Target, the dihydrolipoyllysine-residue acetyltransferase component of a bacterial pyruvate dehydrogenase complex (possibly a single domain of it): MTKEITLPRLGETMEEGKISKWIIKEGDSFARGQIIAEIETDKTTVELPALEDGTLKKIVAPEGQDTKVGEVIALVE

Starting binder, a nanobody numbered sequentially along its chain: DVQLQASGGGSVQAGGSLRLSCVASQNLDLFYVLGWYRQVPGSQRERVALIVDDVTSYAGSVEGRFTISRDNAKNSIYLQMNNLKPEDSAVYYCRARGSNAYWGQGTQVTVSS

Folding the sequences together gives this model.
């Protein structure tokens, strides 16, 4: 079953962020807690951990694209 | 400017089927995610289905009954809706998201008992 990862609120006032780097690639498996991306905010770069075990099926938000909190950034299973 | 034109809504009895269409004024490859959303008056718009290349994702309430697809040659996105239920009644909107996000104007689906 395909599930979605959305861009979470990583700071109290964060409204958007940018994927500066996808650490995993499509087809990679990952474990809960594994860092899967780096998110650039207006103040700092924050590591994005996986909340569950999974496999990355599709990157939705490409590197460098401003993305609002709550938007789908990846499809996983 | 990108225009999305949704159509195919209508009235149907529970258990019936409808096929929604959405025609974009630009090549679908300009967008990195395409989808269908729906809205019941007084509620926020909810995601129904997404398609990224050939990978699809669905809301749990419609999985197994709805199928999103695309036809790049026709700049079109489709939603095949089978085994419709009264709770599927809503205005359905297509959405295309690239650098910006664009919405269709919606098409009404009404499912009666």
């Amino acid at each position: 079953m395909t599930k979605e990862i959305t861009l979470p609120r990583l700071g109290e006032t964060m409204e958007e962020g940018k994927i500066s780097k996808w650490i995993i690639k499509e087809g990679d498996s990952f474990a809960r807690g594994q860092i899967i991306a780096e998110i650039e905010t207006d103040k700092t770069t924050v590591e994005l951990p996986a909340l569950e075990d999974g496999t990355l099926k599709k990157i939705v938000a490409p590197e460098g694209q401003d993305t609002k909190v709550g938007e789908v950034i990846a499809l996983v299973e | 400017d990108v225009q999305l034109q949704a159509s195919g809504g209508g009235s149907v009895q529970a258990g019936g089927s409808l096929r929604l269409s959405c025609v974009a004024s630009q090549n679908l490859d300009l967008f990195y995610v395409l989808g269908w959303y729906r809205q019941v008056p007084g509620s926020q718009r909810e995601r129904v289905a997404l398609i990224v290349d050939d990978v699809t994702s669905y809301a749990g309430s419609v999985e197994g009954r709805f199928t999103i697809s695309r036809d790049n040659a026709k700049n079109s996105i489709y939603l095949q809706m089978n085994n419709l239920k009264p709770e599927d009644s809503a205005v359905y909107y297509c959405r295309a998201r690239g650098s910006n996000a664009y919405w269709g104007q919606g098409t009404q689906v009404t499912v009666s008992s």

The site combined hydrophobic target residues (Val60, Pro62, Val72, Leu75) with polar and charged ones (Glu4, Lys58, Gln65, Glu71). The nanobody met it with all three CDR loops and with its framework, where Arg47 formed a salt bridge to target Glu4. None of these binders was made or assayed, so every structure and outcome is a prediction. Each round edited the best design so far, the incumbent, and was compared with it.

## Round 1: position 55

Changing valine 55 to isoleucine, in CDR2, was disfavored by the calculation. Valine lay against target Lys58 and Leu75. Isoleucine kept both and reached Lys57, while binder Ser57 picked up target Thr2. The added contacts brought no benefit and did not explain the loss.

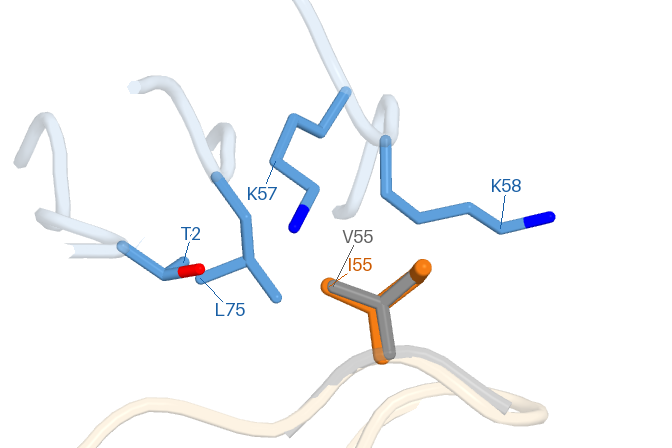
Valine 55 to isoleucine beside target Lys57, Lys58 and Leu75, with the old side chain gray, the new one orange and target residues blue. These views use one predicted model apiece and draw its polar contacts as dashes; the text counts only contacts that most of the models share.

## Round 2: CDR2 and CDR3

Valine 52 to leucine, valine 55 to leucine, glycine 98 to tyrosine and serine 99 to lysine were together strongly disfavored. The variant could not be placed reliably on the target. Both valines had rested on target Lys58 and Leu75, and binder residues 98 and 99 had grazed Gln65. Every edit added bulk, so crowding was plausible, but none could be singled out.

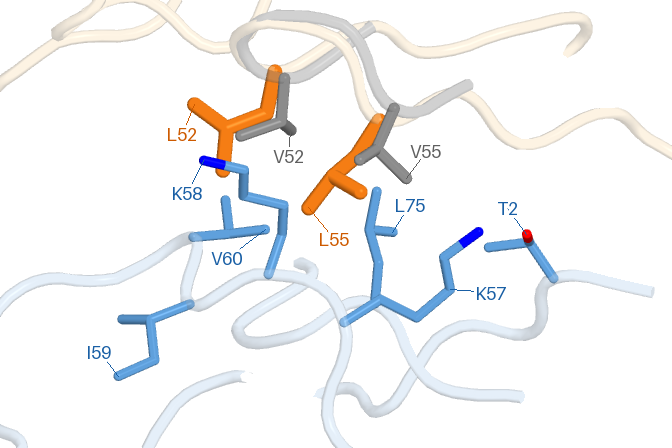
The edits of valines 52 and 55 to leucine, overlaid on the incumbent's pose near target Lys58 and Leu75.

## Round 3: positions 50, 52 and 97

The calculation heavily disfavored leucine 50 to histidine, valine 52 to glutamate and arginine 97 to histidine, yielding no dependable binding mode. Leu50 had touched target Glu4 and Val72, and Arg97 had formed a salt bridge with Glu71 and a hydrogen bond to the Val72 backbone. Polar groups in hydrophobic CDR2 positions, the missing arginine, or both could have been responsible.

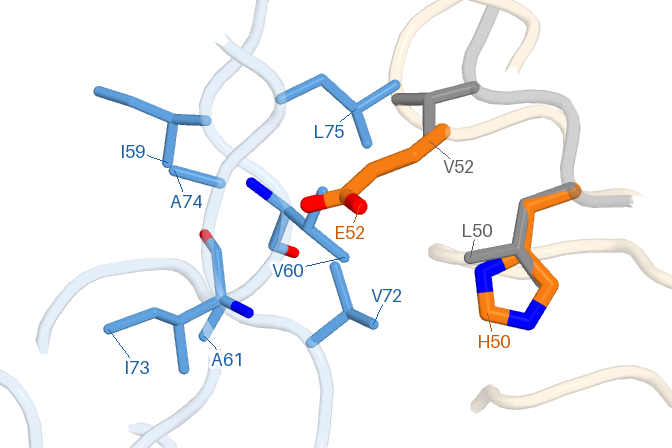
Valine 52 to glutamate and leucine 50 to histidine, overlaid on the incumbent's pose near target Val60, Val72 and Leu75.

## Round 4: position 57

Serine 57 to lysine, in CDR2, was sharply disfavored and left the placement uncertain. The serine had hydrogen-bonded to target Glu4. Lysine might in principle have paired with that carboxylate, so the result suggested too little room for a long, charged side chain.

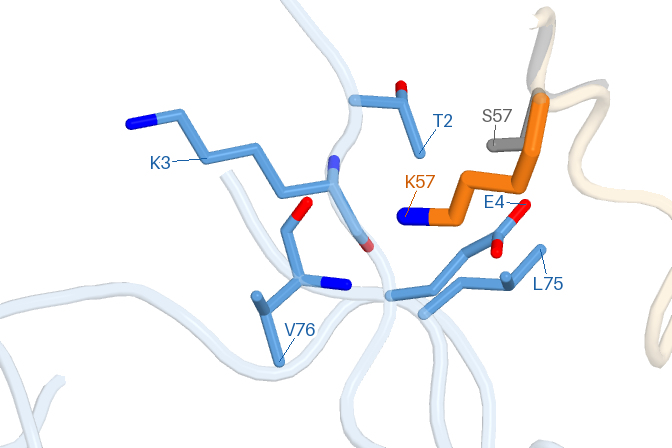
Serine 57 to lysine, overlaid on the incumbent's pose near target Thr2, Glu4 and Leu75.

## Round 5: position 52

Valine 52 to alanine was favored by the calculation, and the variant became the incumbent. Where valine had pressed against target Lys58 and Leu75, alanine only brushed them and Val60. A smaller side chain may have let CDR2 settle more comfortably. In this design, binder Tyr32 also hydrogen-bonded to target Gln65.

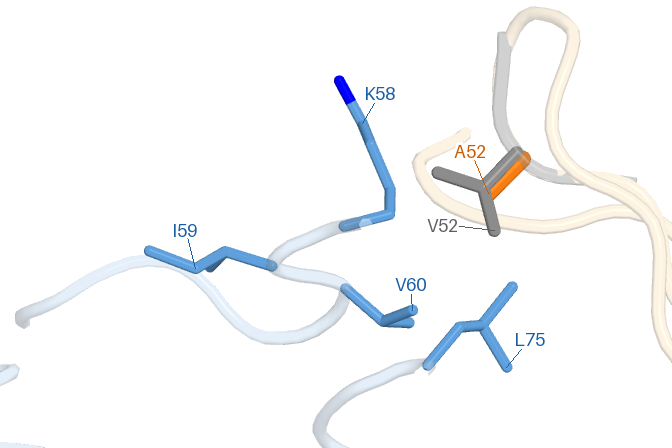
Valine 52 to alanine beside target Lys58, Val60 and Leu75.

## Round 6: position 52 again

Alanine 52 to aspartate was disfavored by a wide margin, and no trustworthy complex emerged. Although target Lys58 offered a positive charge nearby, alanine had also faced Val60 and Leu75. A larger, charged group was probably costly to bury beside those hydrocarbon side chains.

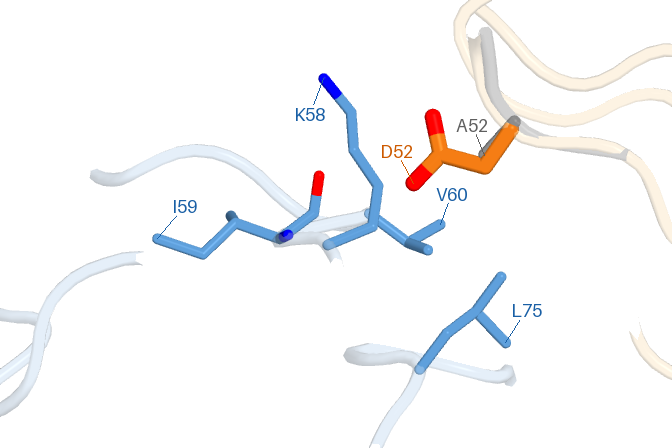
Alanine 52 to aspartate, overlaid on the incumbent's pose near target Lys58, Val60 and Leu75.

## Round 7: all three loops

Tyrosine 32 to methionine, leucine 50 to aspartate and arginine 97 to tyrosine were strongly disfavored as a set, with no convincing docked arrangement. The edits removed the CDR1 ring covering target Val60, Pro62 and Gln65, put a negative charge near Glu4, and took a positive partner from Glu71. Their separate costs remained unknown.

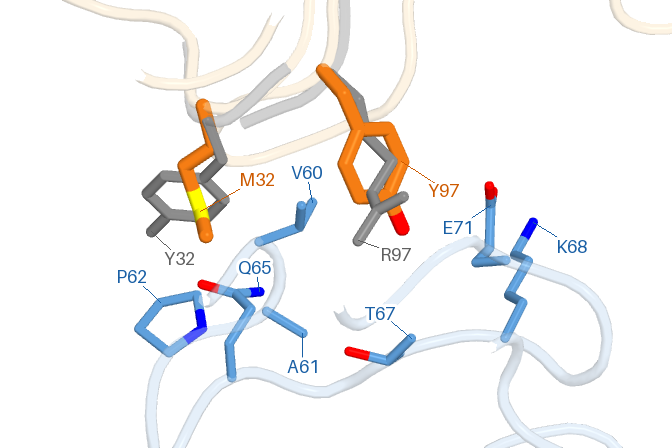
Tyrosine 32 to methionine and arginine 97 to tyrosine, overlaid on the incumbent's pose near target Pro62, Gln65 and Glu71.

## Round 8: position 95

On its own, arginine 95 to glycine was heavily disfavored, leaving the binder without a well-defined placement. This CDR3 arginine had formed a salt bridge with target Glu71, and Arg97 evidently could not compensate for its removal. Glycine may also have loosened the loop.

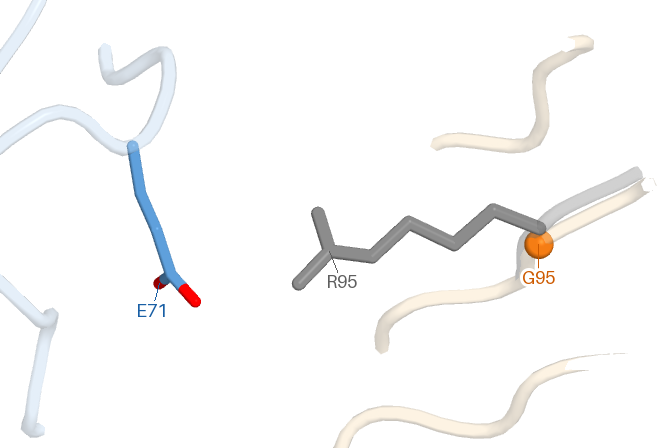
Arginine 95 to glycine beside target Glu71.

## Round 9: position 55 again

The calculation disfavored valine 55 to glutamate. The new side chain lay along target Lys57 and Lys58 without forming a salt bridge, and gave up valine's contact with Leu75. Taken with the isoleucine result, this suggested that a compact hydrophobic group fitted better than a longer one.

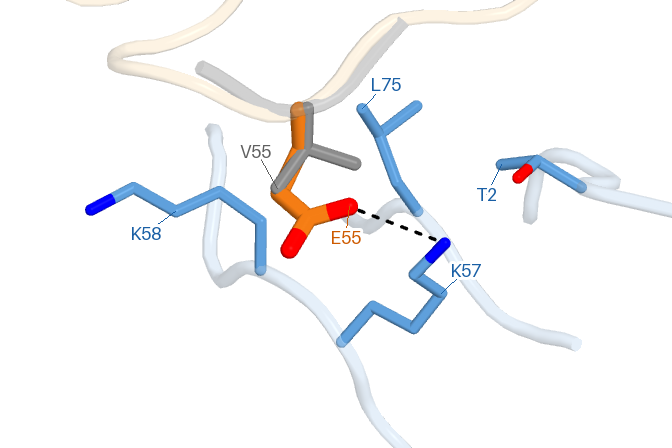
Valine 55 to glutamate beside target Lys57, Lys58 and Leu75.

## Round 10: CDR3

Arginine 95 to histidine, arginine 97 to tyrosine and serine 99 to histidine were sharply disfavored, and the complex could not be modelled with confidence. Ser99 had only skimmed target Gln65, but both arginines had paired with Glu71. Tyrosine and the mostly neutral histidine were unlikely to replace that charge.

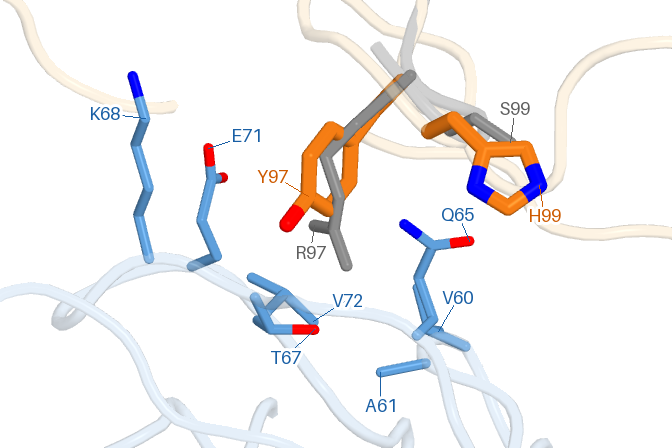
Arginine 97 to tyrosine and serine 99 to histidine, overlaid on the incumbent's pose near target Gln65, Glu71 and Val72.

## Round 11: positions 32, 33, 52 and 99

Tyrosine 32 to isoleucine, valine 33 to leucine, alanine 52 to valine and serine 99 to alanine were strongly disfavored by the calculation. Ile32 kept target Val60 but lost Pro62 and Gln65. Leu33 reached Val72, Val52 pressed on Lys58, Val60 and Leu75, and Ala99 stayed peripheral. Elsewhere, binder Asp54 gained a salt bridge to target Lys58, while Leu50 lost target Val72 and Ser57 drew back from Glu4. The missing ring and the restored valine were both plausible causes.

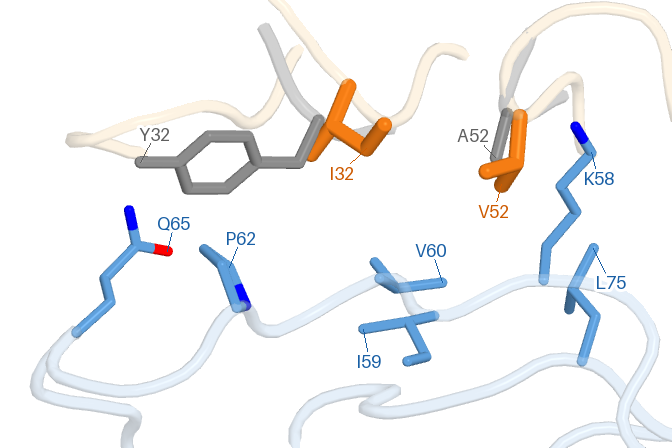
Tyrosine 32 to isoleucine and alanine 52 to valine beside target Val60, Pro62, Gln65 and Leu75.

## Round 12: positions 33, 57 and 99

The calculation favored valine 33 to glutamate, serine 57 to alanine and serine 99 to alanine, and all were carried forward. Glu33 kept the contact with target Val60, though it sat near the like charge of Glu71. Ala57 traded the hydrogen bond to Glu4 for contact with Thr2, and Ala99 still grazed Gln65. Binder Leu50 gained target Leu75, while Tyr32 lost its hydrogen bond and Arg47 lost a contact with Val72. These mixed changes did not clearly explain the gain.

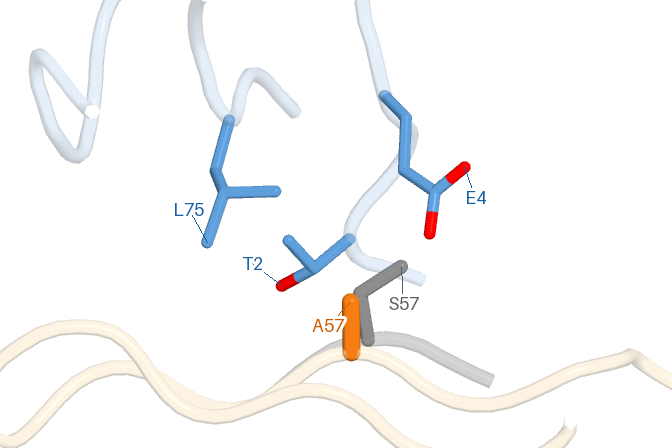
Serine 57 to alanine beside target Thr2, Glu4 and Leu75.

## Round 13: positions 34, 56, 58 and 98

Leucine 34 to methionine, threonine 56 to serine, tyrosine 58 to valine and glycine 98 to serine were favored together, giving a new incumbent. Position 34 stayed clear of the target and position 56 still brushed Thr2, while positions 58 and 98 lost faint contacts with Met1 and Gln65, respectively. Binder Tyr32 regained its hydrogen bond to target Gln65. Any benefit was probably indirect, perhaps through loop shape.

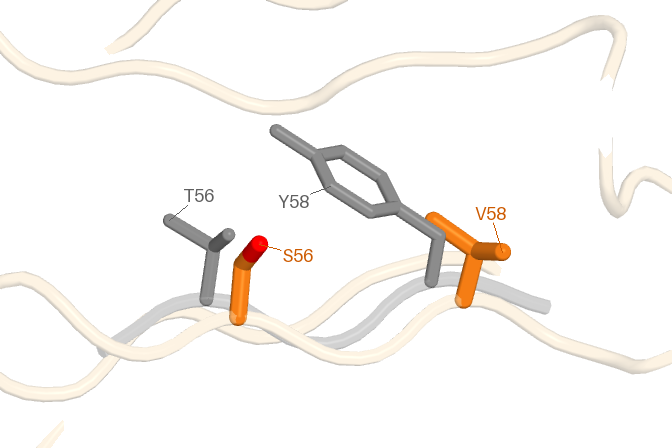
Threonine 56 to serine and tyrosine 58 to valine, with no target residue close enough to be drawn.

## Round 14: positions 52, 57 and 99

Restoring three starting residues, through alanine 52 to valine, alanine 57 to serine and alanine 99 to serine, was heavily disfavored. Val52 bore on target Lys58, Val60 and Leu75, Ser57 recovered its hydrogen bond to Glu4, and Ser99 remained marginal. Binder Arg47 regained target Val72, but Leu50 lost Leu75. The result agreed with a preference for alanine at 52, without isolating it.

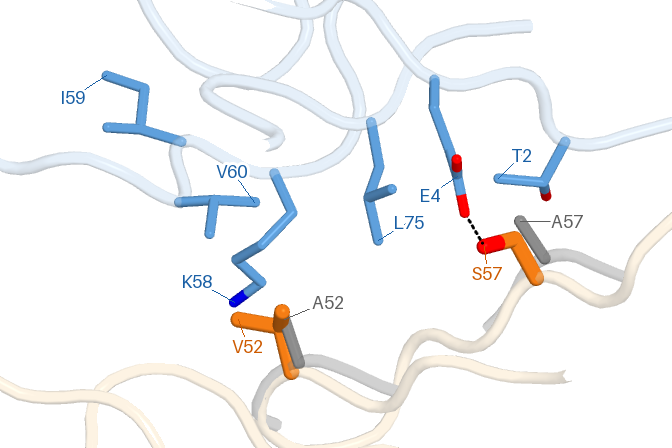
Alanine 52 to valine and alanine 57 to serine beside target Glu4, Lys58, Val60 and Leu75.

## Round 15: positions 32, 50 and 57

Tyrosine 32 to histidine, leucine 50 to isoleucine and alanine 57 to proline were disfavored by a large margin. His32 kept target Val60, Pro62 and the hydrogen bond to Gln65, but no longer lay against Gln65. Ile50 added target Glu4 and Pro57 added Leu75, while binder Arg47 and Ala99 closed on Val72 and Gln65, respectively. The contacts did little to explain so large a loss, though proline may have strained the CDR2 backbone.

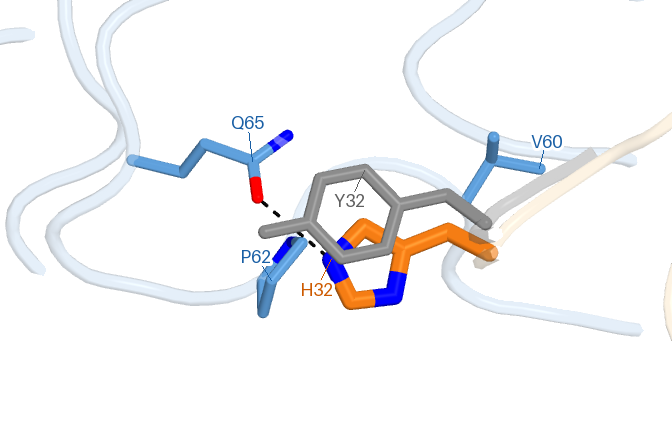
Tyrosine 32 to histidine beside target Val60, Pro62 and Gln65.

## Round 16: position 32

Tyrosine 32 to tryptophan was neither favored nor disfavored to any clear degree, so the incumbent stood. The larger ring covered target Val60, Pro62 and Gln65 and reached Ala61, but lacked the hydrogen bond to Gln65. The extra surface may have offset that loss.

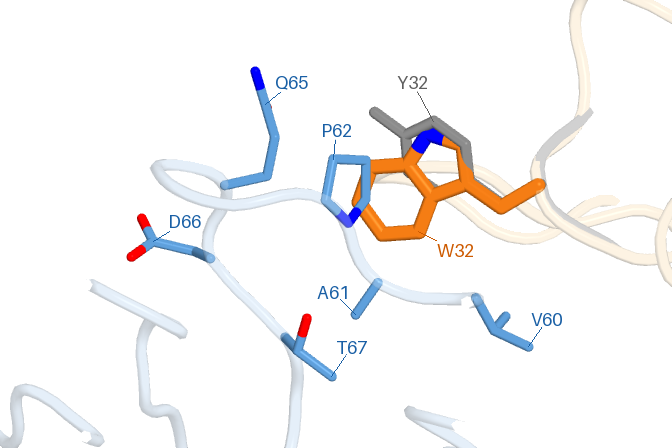
Tyrosine 32 to tryptophan beside target Val60, Ala61, Pro62 and Gln65.

## The final design and its lessons

The best design was that of round 13, which also carried the edits from rounds 5 and 12. The calculation strongly favored it over the start and modelled its interface with confidence.

Final sequence: DVQLQASGGGSVQAGGSLRLSCVASQNLDLFYEMGWYRQVPGSQRERVALIADDVSAVAGSVEGRFTISRDNAKNSIYLQMNNLKPEDSAVYYCRARSANAYWGQGTQVTVSS

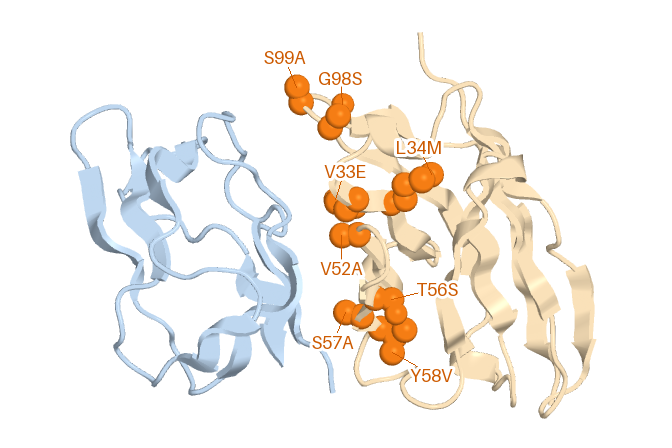
The final complex, with the target pale blue, the binder pale orange and side chains that differ from the start as orange spheres.

The predictions favored a binder that met the target's charges with opposite ones: Arg95 and Arg97 at target Glu71, Arg47 at Glu4, and Asp53 at Lys58. Of these, only Arg95 was edited alone, and Arg47 and Asp53 were never varied. Over target Val60, Pro62 and Gln65, they favored a large aromatic residue at binder position 32, with tyrosine and tryptophan about equal.

In CDR2, the preferred design had modest hydrophobic side chains: Leu50 against target Val72 and Leu75, Val55 against Lys58 and Leu75, and alanines at 52 and 57. Glu33 was tolerated near target Glu71, but was never shown to help by itself.

The changes to avoid, by these predictions, were bulk or charge at 52, lysine at 57, a longer side chain at 55, and loss of the CDR3 arginines. A close fit appeared to matter more than added contact.